Mutating a minibinder against a bacterial response regulator

The target is a bacterial response regulator, or possibly one domain of it: MKQDEHCPEIMVVDDDPDTLAILVRYIRREGFTAVEASSGTECLSLAKQHLPDVILLDLMMPEMDGFAVCRALKVDSGTAEIPVIMLTARDDVEARAQGMELGVSDFIAKPIVRREVVERIHAQLEMLATDRANFATLDQLSRRNPNGSKKA

We start from this 91-residue minibinder: MSKYDRLYKLAFKLQFAADRVDPEAARLAFRMRRLAQKYLRYRRENGGRVSPELTEFFLALFRAKLAEFMRYADEKNLDFSEIVREIRRLL

Backbone model:
């Protein structure tokens, strides 16, 4: 793990306790903090509370599937910016298209492979690091009136 | 539909096309889409009137991300020239 002032926090959302345990182990072995959610409803509650850096989101869950969870995360301004990596069946073109439309950042195909999980989390963390500074500057500039004068 | 709405839609189209062939290219296109989405949010929140500095900075960032995407695609011999040409017409 690169030296950073912040330890990345990764949320894992899966109703299958065995998959959840495996992913949590991979995350912790990489030196990240893990937050677990066993349902879509729990994910939405914990995401607002924890504001994780990345969410790994299983698609196939009872009651509230991964699409419904992603939609809810992206409409809430407090969680909309959290990158979501969706766990899907291999070669599910329809699920990938729908996920991309909803704003999913990346996908992991099942069966889960540790190297792929770790690499995709790092890719999202790198994106966040580089975009955070630029987005902060955009926000600062958005506080200027149309004539270029600084707003209070 | 503003040119910034068109840039957002073209970045999504680029992401979708790239996803079929190269996940890293798709991630680079997604970053362009995120940037455009953020800018569109600022415009919406300000009734469509934003400072010239905000727009200039957004466009500079968007051009830089497009250049990064194109360098990667060229390195991997991936052809997205039709979509890229449409984006360039708006920039």
């Amino acid at each position: 793990m690169k030296q950073d002032e912040h330890c990345p926090e990764i949320m894992v959302v899966d109703d299958d306790p065995d998959t959840l345990a495996i992913l949590v182990r991979y995350i912790r072995r990489e030196g990240f903090t893990a937050v677990e959610a066993s349902s879509g409803t729990e994910c939405l509650s914990l995401a607002k509370q924890h504001l994780p850096d990345v969410i790994l989101l299983d698609l196939m869950m009872p009651e509230m599937d991964g699409f419904a969870v992603c939609r809810a995360l992206k409409v809430d301004s407090g969680t909309a910016e959290i990158p979501v990596i969706m766990l899907t069946a291999r070669d599910d073109v329809e699920a990938r298209a729908q996920g991309m439309e909803l704003g999913v950042s990346d996908f992991i195909a099942k069966p889960i492979v540790r190297r792929e999980v770790v690499e995709r989390i790092h890719a999202q963390l790198e994106m966040l690091a580089t975009d955070r500074a630029n987005f902060a500057t955009l926000d600062q500039l958005s506080r200027r009136n149309p004539n270029g004068s600084k707003k209070a | 539909m503003s040119k910034y709405d068109r840039l957002y839609k073209l970045a999504f189209k680029l992401q979708f096309a790239a996803d079929r062939v190269d996940p890293e290219a798709a991630r680079l296109a997604f970053r362009m889409r995120r940037l455009a989405q953020k800018y569109l949010r600022y415009r919406r929140e300000n009734g469509g009137r934003v400072s010239p500095e905000l727009t200039e900075f957004f466009l500079a960032l968007f051009r830089a991300k497009l250049a990064e995407f194109m360098r990667y695609a060229d390195e991997k011999n991936l052809d997205f020239s039709e979509i890229v040409r449409e984006i360039r017409r708006l920039l």

Every structure here is predicted, and every effect on binding comes from how the predicting model scores the interface, with nothing measured.

Our first mutant is Phe57Trp, in the binder's third helix, where the phenylalanine rests against target Thr137, Leu138 and Leu141. It ranks far lower than the start, which remains our working design. The mutant cannot be placed on the target with confidence, so we have no new contacts to inspect. A reasonable guess is that tryptophan's double ring is too large for the space.

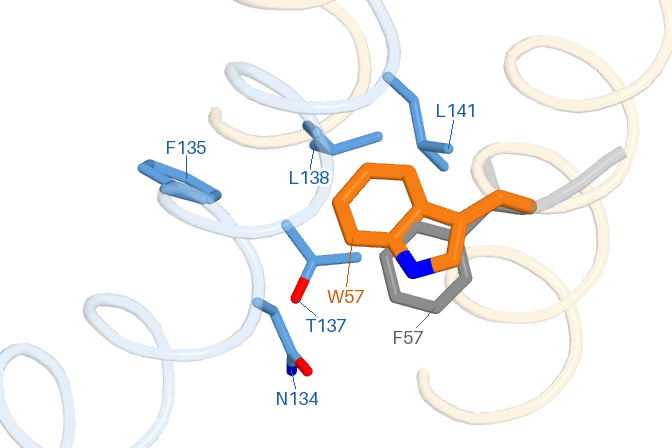
Phe57Trp laid onto the earlier design's pose, with the old side chain in gray, the new one in orange and target residues, including Thr137, Leu138 and Leu141, in blue. Each close-up shows one of several predicted models, with close polar atoms joined by dashes; the text goes by what most predictions agree on, which may be fewer bonds.

Now take Phe12Leu, in the first helix, where the ring lies against target Met100 and Glu101. This is a predicted gain, and it becomes the working design. The leucine only grazes target Met100, so the contacts don't explain the improvement. Perhaps a smaller side chain lets its neighbors settle more comfortably.

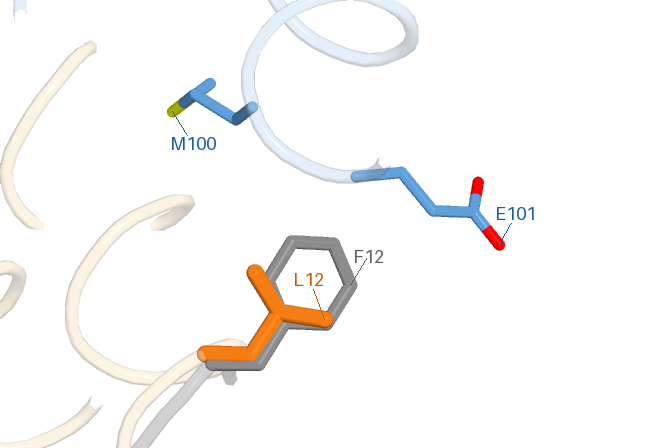
Phe12Leu beside target Met100 and Glu101.

In the second helix we have Tyr42Phe. The tyrosine touches target Leu138, Asp139 and Ser142 and forms a hydrogen bond with Asp139. By the score, the mutant is far inferior, and we set it aside. Phenylalanine keeps the packing but has no hydroxyl for that bond, and binder Arg33 also loses its hydrogen bond to the backbone of target Glu101. Since the two side chains differ only in the hydroxyl, its bond to the aspartate probably matters.

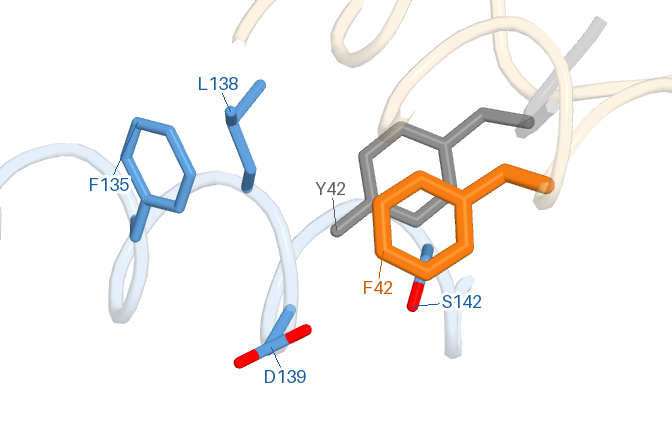
Tyr42Phe among target Phe135, Leu138, Asp139 and Ser142.

One turn back along that helix comes Lys38Arg. The lysine makes a salt bridge with target Glu81 and leans on target Phe135. The mutant ranks lower, so the working design stands. Arginine keeps both contacts and even adds a salt bridge to target Asp139. The contacts give no reason for the loss, and they warn us that an extra charge pair need not help.

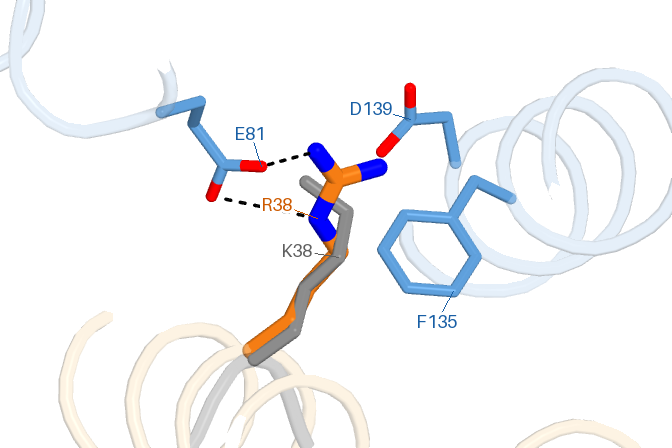
Lys38Arg with target Glu81, Phe135 and Asp139.

Leu61Met changes a third-helix residue that sits against target Asn134 and Leu138. The result is a large predicted loss, and leucine stays. Methionine touches only Asn134 of that pair. Farther off, binder Arg27 stops packing against target Asp106, binder Arg33 loses its bond to the target's Glu101 backbone, and binder Arg34 loses its salt bridge to target Glu81. The branched leucine may seat the helix better than a flexible, unbranched chain can.

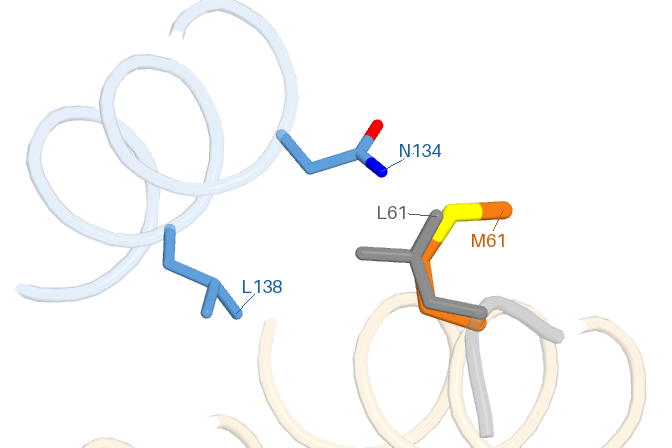
Leu61Met next to target Asn134 and Leu138.

The next mutant spans the first two helices: Phe16Ile + Phe30Tyr + Lys38Arg. Beforehand, binder Phe16 contacts target Ala97 and Met100, binder Phe30 contacts target Ser105 and Met127, and binder Lys38 pairs with target Glu81 while touching Phe135. The combination ranks higher, and all three mutations enter the working design.

Each new side chain keeps its predecessor's partners, but the surroundings shift. Binder Gln15 and Arg33 gain hydrogen bonds to the target backbone at Val104 and Gly103, respectively, while a few contacts go, including the salt bridge from binder Arg34 to target Glu81. A better fit along the target's Gly103 loop may be the reason. We cannot credit any one mutation, and remember that Lys38Arg alone ranks lower.

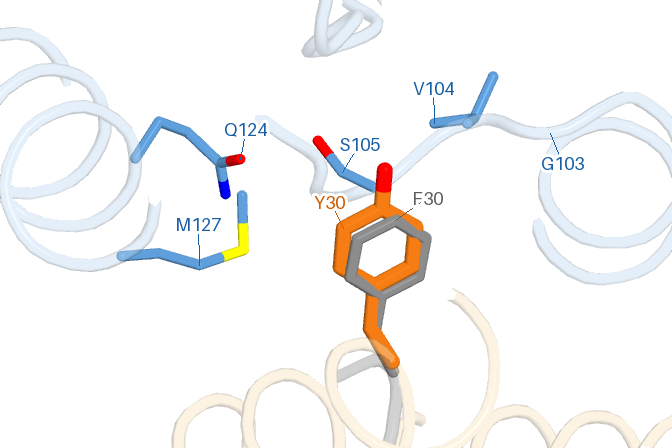
Phe30Tyr near target Gly103, Val104, Ser105, Gln124 and Met127.

Back in the third helix, Leu54Ala shortens a side chain that meets target Leu138, Leu141 and Ser142. The mutant is superior by the score, and we carry it forward. Alanine still reaches the same target residues. In the first helix, binder Ile16, Asp19 and Arg20 gain packing against target Glu101, Arg96 and Val93, respectively, although some contacts disappear, among them the salt bridge from binder Arg31 to target Asp131. The likely reading is that this spot is tight, and less bulk lets the whole binder sit better.

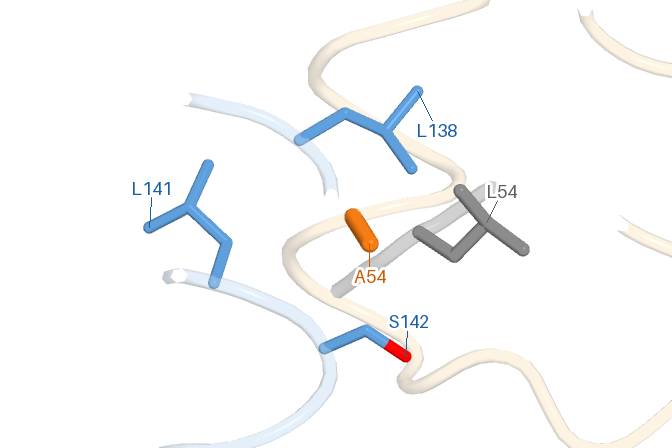
Leu54Ala facing target Leu138, Leu141 and Ser142.

What about Tyr30Lys? In the working design, this second-helix tyrosine hydrogen-bonds to target Ser105 and lies against both it and Met127. We get a predicted loss and keep the tyrosine. Lysine gives up those contacts for a salt bridge with target Asp106, while binder Arg27 loses its own bridge to that aspartate. It seems we have sacrificed the ring's packing just to hand a salt bridge from one residue to another.

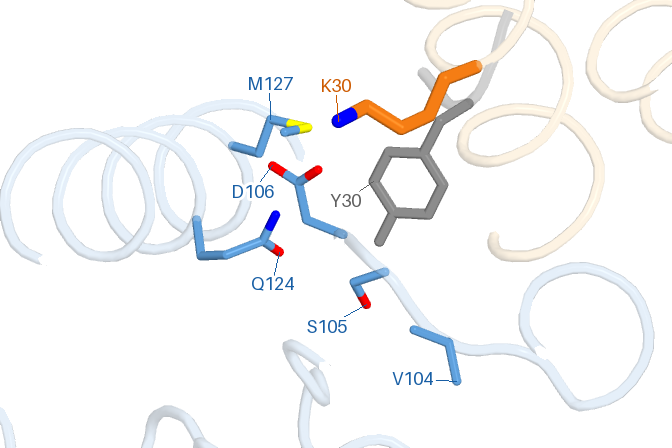
Tyr30Lys with target Ser105, Asp106 and Met127.

Pro52Lys sits at the beginning of the third helix, where proline makes no lasting contact with the target. The ranking is essentially unchanged, and proline stays. Lysine finds no steady partner either, which probably explains the indifference.

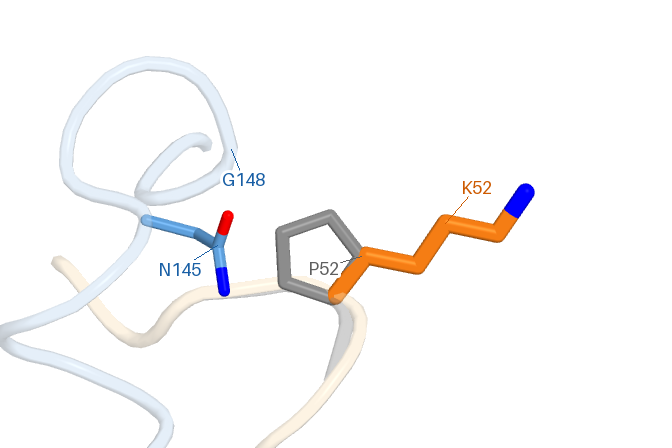
Pro52Lys shown with target Asn145 and Gly148.

We now meet Tyr42Phe on the updated working design. Here the tyrosine touches target Phe135 as well as Leu138, Asp139 and Ser142, and still hydrogen-bonds to Asp139. The mutant ranks lower and is dropped. The ring's packing survives, but the hydrogen bond goes, as does the packing of binder Arg34 against target Asp131. A loss in two backgrounds strengthens the case for the hydroxyl.

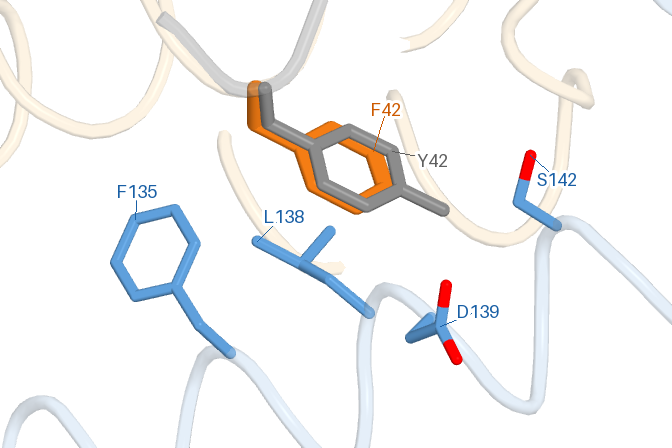
Tyr42Phe beside target Phe135, Leu138, Asp139 and Ser142.

Glu53Ala removes a third-helix glutamate that touches target Asn145 and hydrogen-bonds to it. The two designs rank about level, so we stay with glutamate. Alanine contacts target Leu141 instead. Either that makes up for the lost bond, or the bond is worth little, as is common where water can compete.

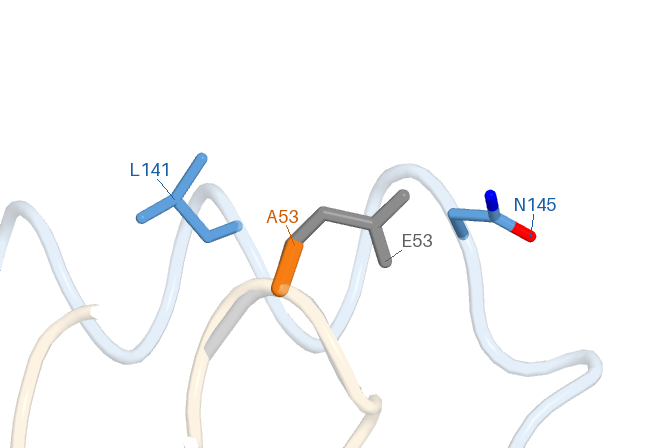
Glu53Ala near target Leu141 and Asn145.

Consider Arg27Lys + Arg34Phe + Tyr42Arg, all in the second helix. Binder Arg27 forms a salt bridge with target Asp106 and lies against the like-charged target Arg120. Binder Arg34 pairs with target Asp131 and touches Met127, and binder Tyr42 has the packing and hydrogen bond we just saw. This mutant ranks far lower, and none of it is kept.

Binder Lys27 loses the salt bridge yet stays near target Arg120. Binder Phe34 trades its charge pair for contact with target Met127, Leu128 and Phe135. Binder Arg42 bridges to target Glu81 and Asp139 but leaves Phe135 and Leu138. New polar contacts elsewhere apparently fail to compensate. Each mutation has a plausible cost, and we cannot divide the blame.

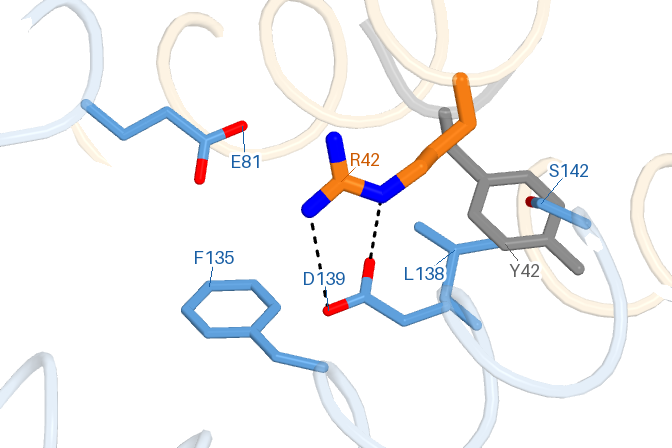
Tyr42Arg among target Glu81, Phe135, Leu138, Asp139 and Ser142.

Gln15Leu takes us to the first helix, where glutamine rests on target Met100. It is inferior by the score, and glutamine remains. Leucine still touches that methionine, but binder Ile16, Asp19 and Arg20 lose the packing they gained with Leu54Ala. Although leucine looks like a natural partner for methionine, its shape may nudge this helix out of position.

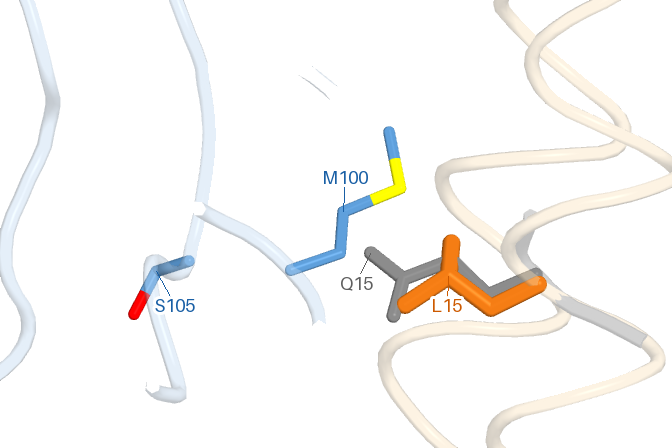
Gln15Leu with target Met100 and Ser105.

With Ala54His we revisit the alanine that faces target Leu138, Leu141 and Ser142. The predicted loss is large, so alanine stays. Histidine touches target Leu138 and hydrogen-bonds to its backbone, but loses Leu141 and Ser142. Other contacts go too, including that of binder Tyr39 with target Leu138. Both leucine and histidine rank below alanine here, which suggests there is little room.

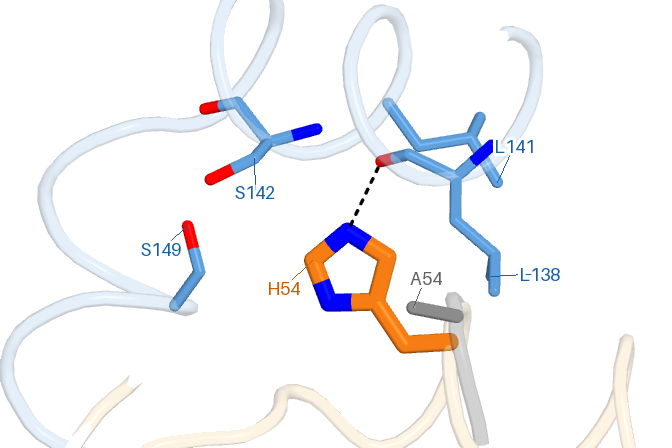
Ala54His beside target Leu138, Leu141 and Ser142.

Ser51Tyr lies in the loop before the third helix. The serine hydrogen-bonds to the backbone of target Leu141, and it touches target Ser142 and bonds to it through its own backbone. The mutant ranks lower and is not adopted. Tyrosine spreads over target Ser142 and the tail beyond, including Arg144, Asn145 and Lys151, but the serine's hydrogen bonds are gone. Broad contact with a possibly mobile chain end seems a poor exchange for well-placed bonds.

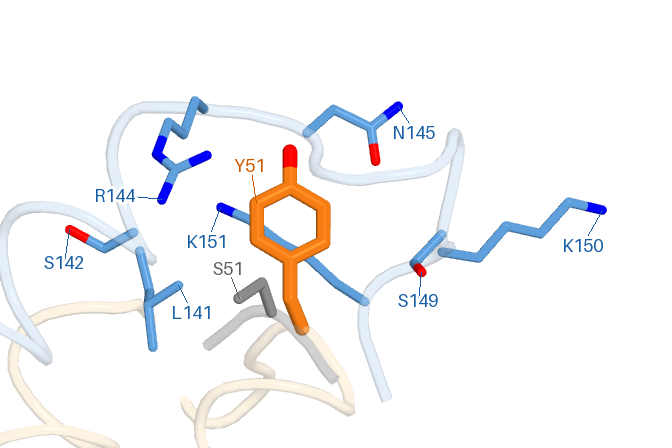
Ser51Tyr with target Leu141, Ser142, Arg144, Asn145 and Ser149 through Lys151.

Glu53Ile replaces the glutamate that bonds to target Asn145 with a branched hydrocarbon. There is no clear predicted gain or loss, and the working design stands. Isoleucine lies against target Leu141 and Asn145 without the hydrogen bond. With glutamate, alanine and isoleucine ranking alike, this position appears tolerant.

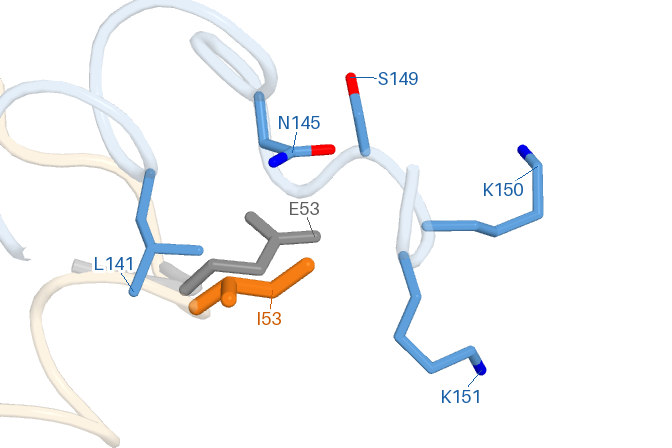
Glu53Ile near target Leu141 and Asn145.

Arg41Lys changes a second-helix arginine that touches target Glu81 and forms a salt bridge with it. The mutant is about equal by the score, and we keep arginine. The shorter lysine retains the contact but loses the bridge, suggesting that this particular charge pair contributes little.

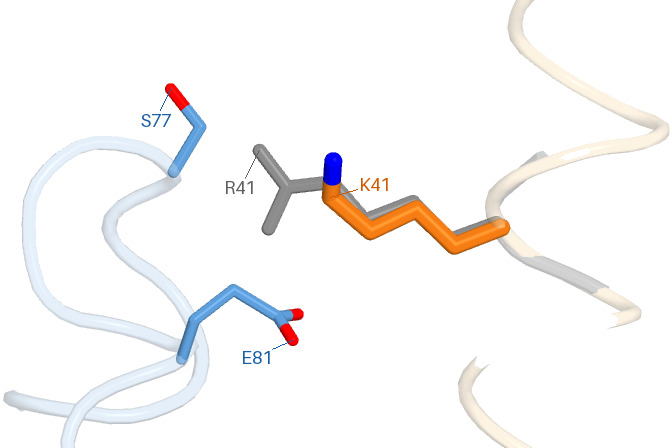
Arg41Lys with target Ser77 and Glu81.

The best design overall is therefore Phe12Leu + Phe16Ile + Phe30Tyr + Lys38Arg + Leu54Ala. It ranks far higher than the start, and its interface is predicted with confidence.

Here is its sequence: MSKYDRLYKLALKLQIAADRVDPEAARLAYRMRRLAQRYLRYRRENGGRVSPEATEFFLALFRAKLAEFMRYADEKNLDFSEIVREIRRLL

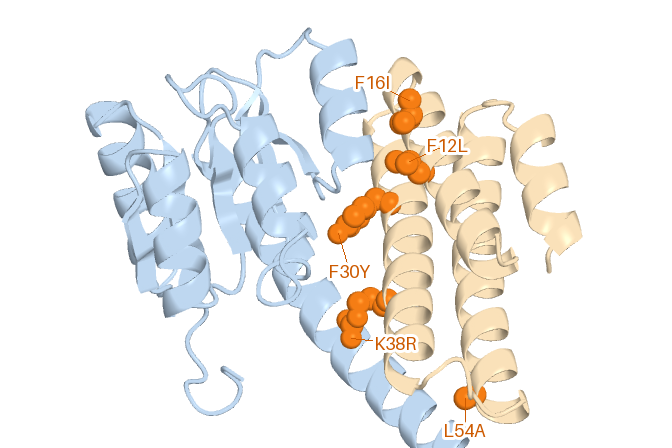
The whole final complex, with the target in pale blue, the binder in pale orange and the side chains that differ from the start as orange spheres.

So what does this target want from a binder? Along the target helix from Asn134 to Ser142, the predictions favor closely fitted side chains: binder Phe57 over tryptophan, Leu61 over methionine, and a small Ala54 over leucine or histidine. They also favor particular hydrogen bonds beside that packing, from binder Tyr42 to target Asp139 and from binder Ser51 to target Leu141 and Ser142.

In the middle of the interface, the predictions favor a ring at binder position 30 against target Ser105 and Met127. Around it, the best design pairs binder Arg27, Arg34 and Arg38 with target Asp106, Asp131 and Glu81, and binder Arg33 bonds to the target backbone, although no mutant shows that any one of these arginines is essential. Near target Met100, the preferred binder residues are leucine over phenylalanine at position 12 and glutamine over leucine at position 15.

Binder positions 52 and 53 look forgiving, and position 41 accepts either arginine or lysine. What the predictions discourage is adding bulk where the fit is already close, removing the hydroxyl of binder Tyr42, and giving up a well-seated ring for a new salt bridge.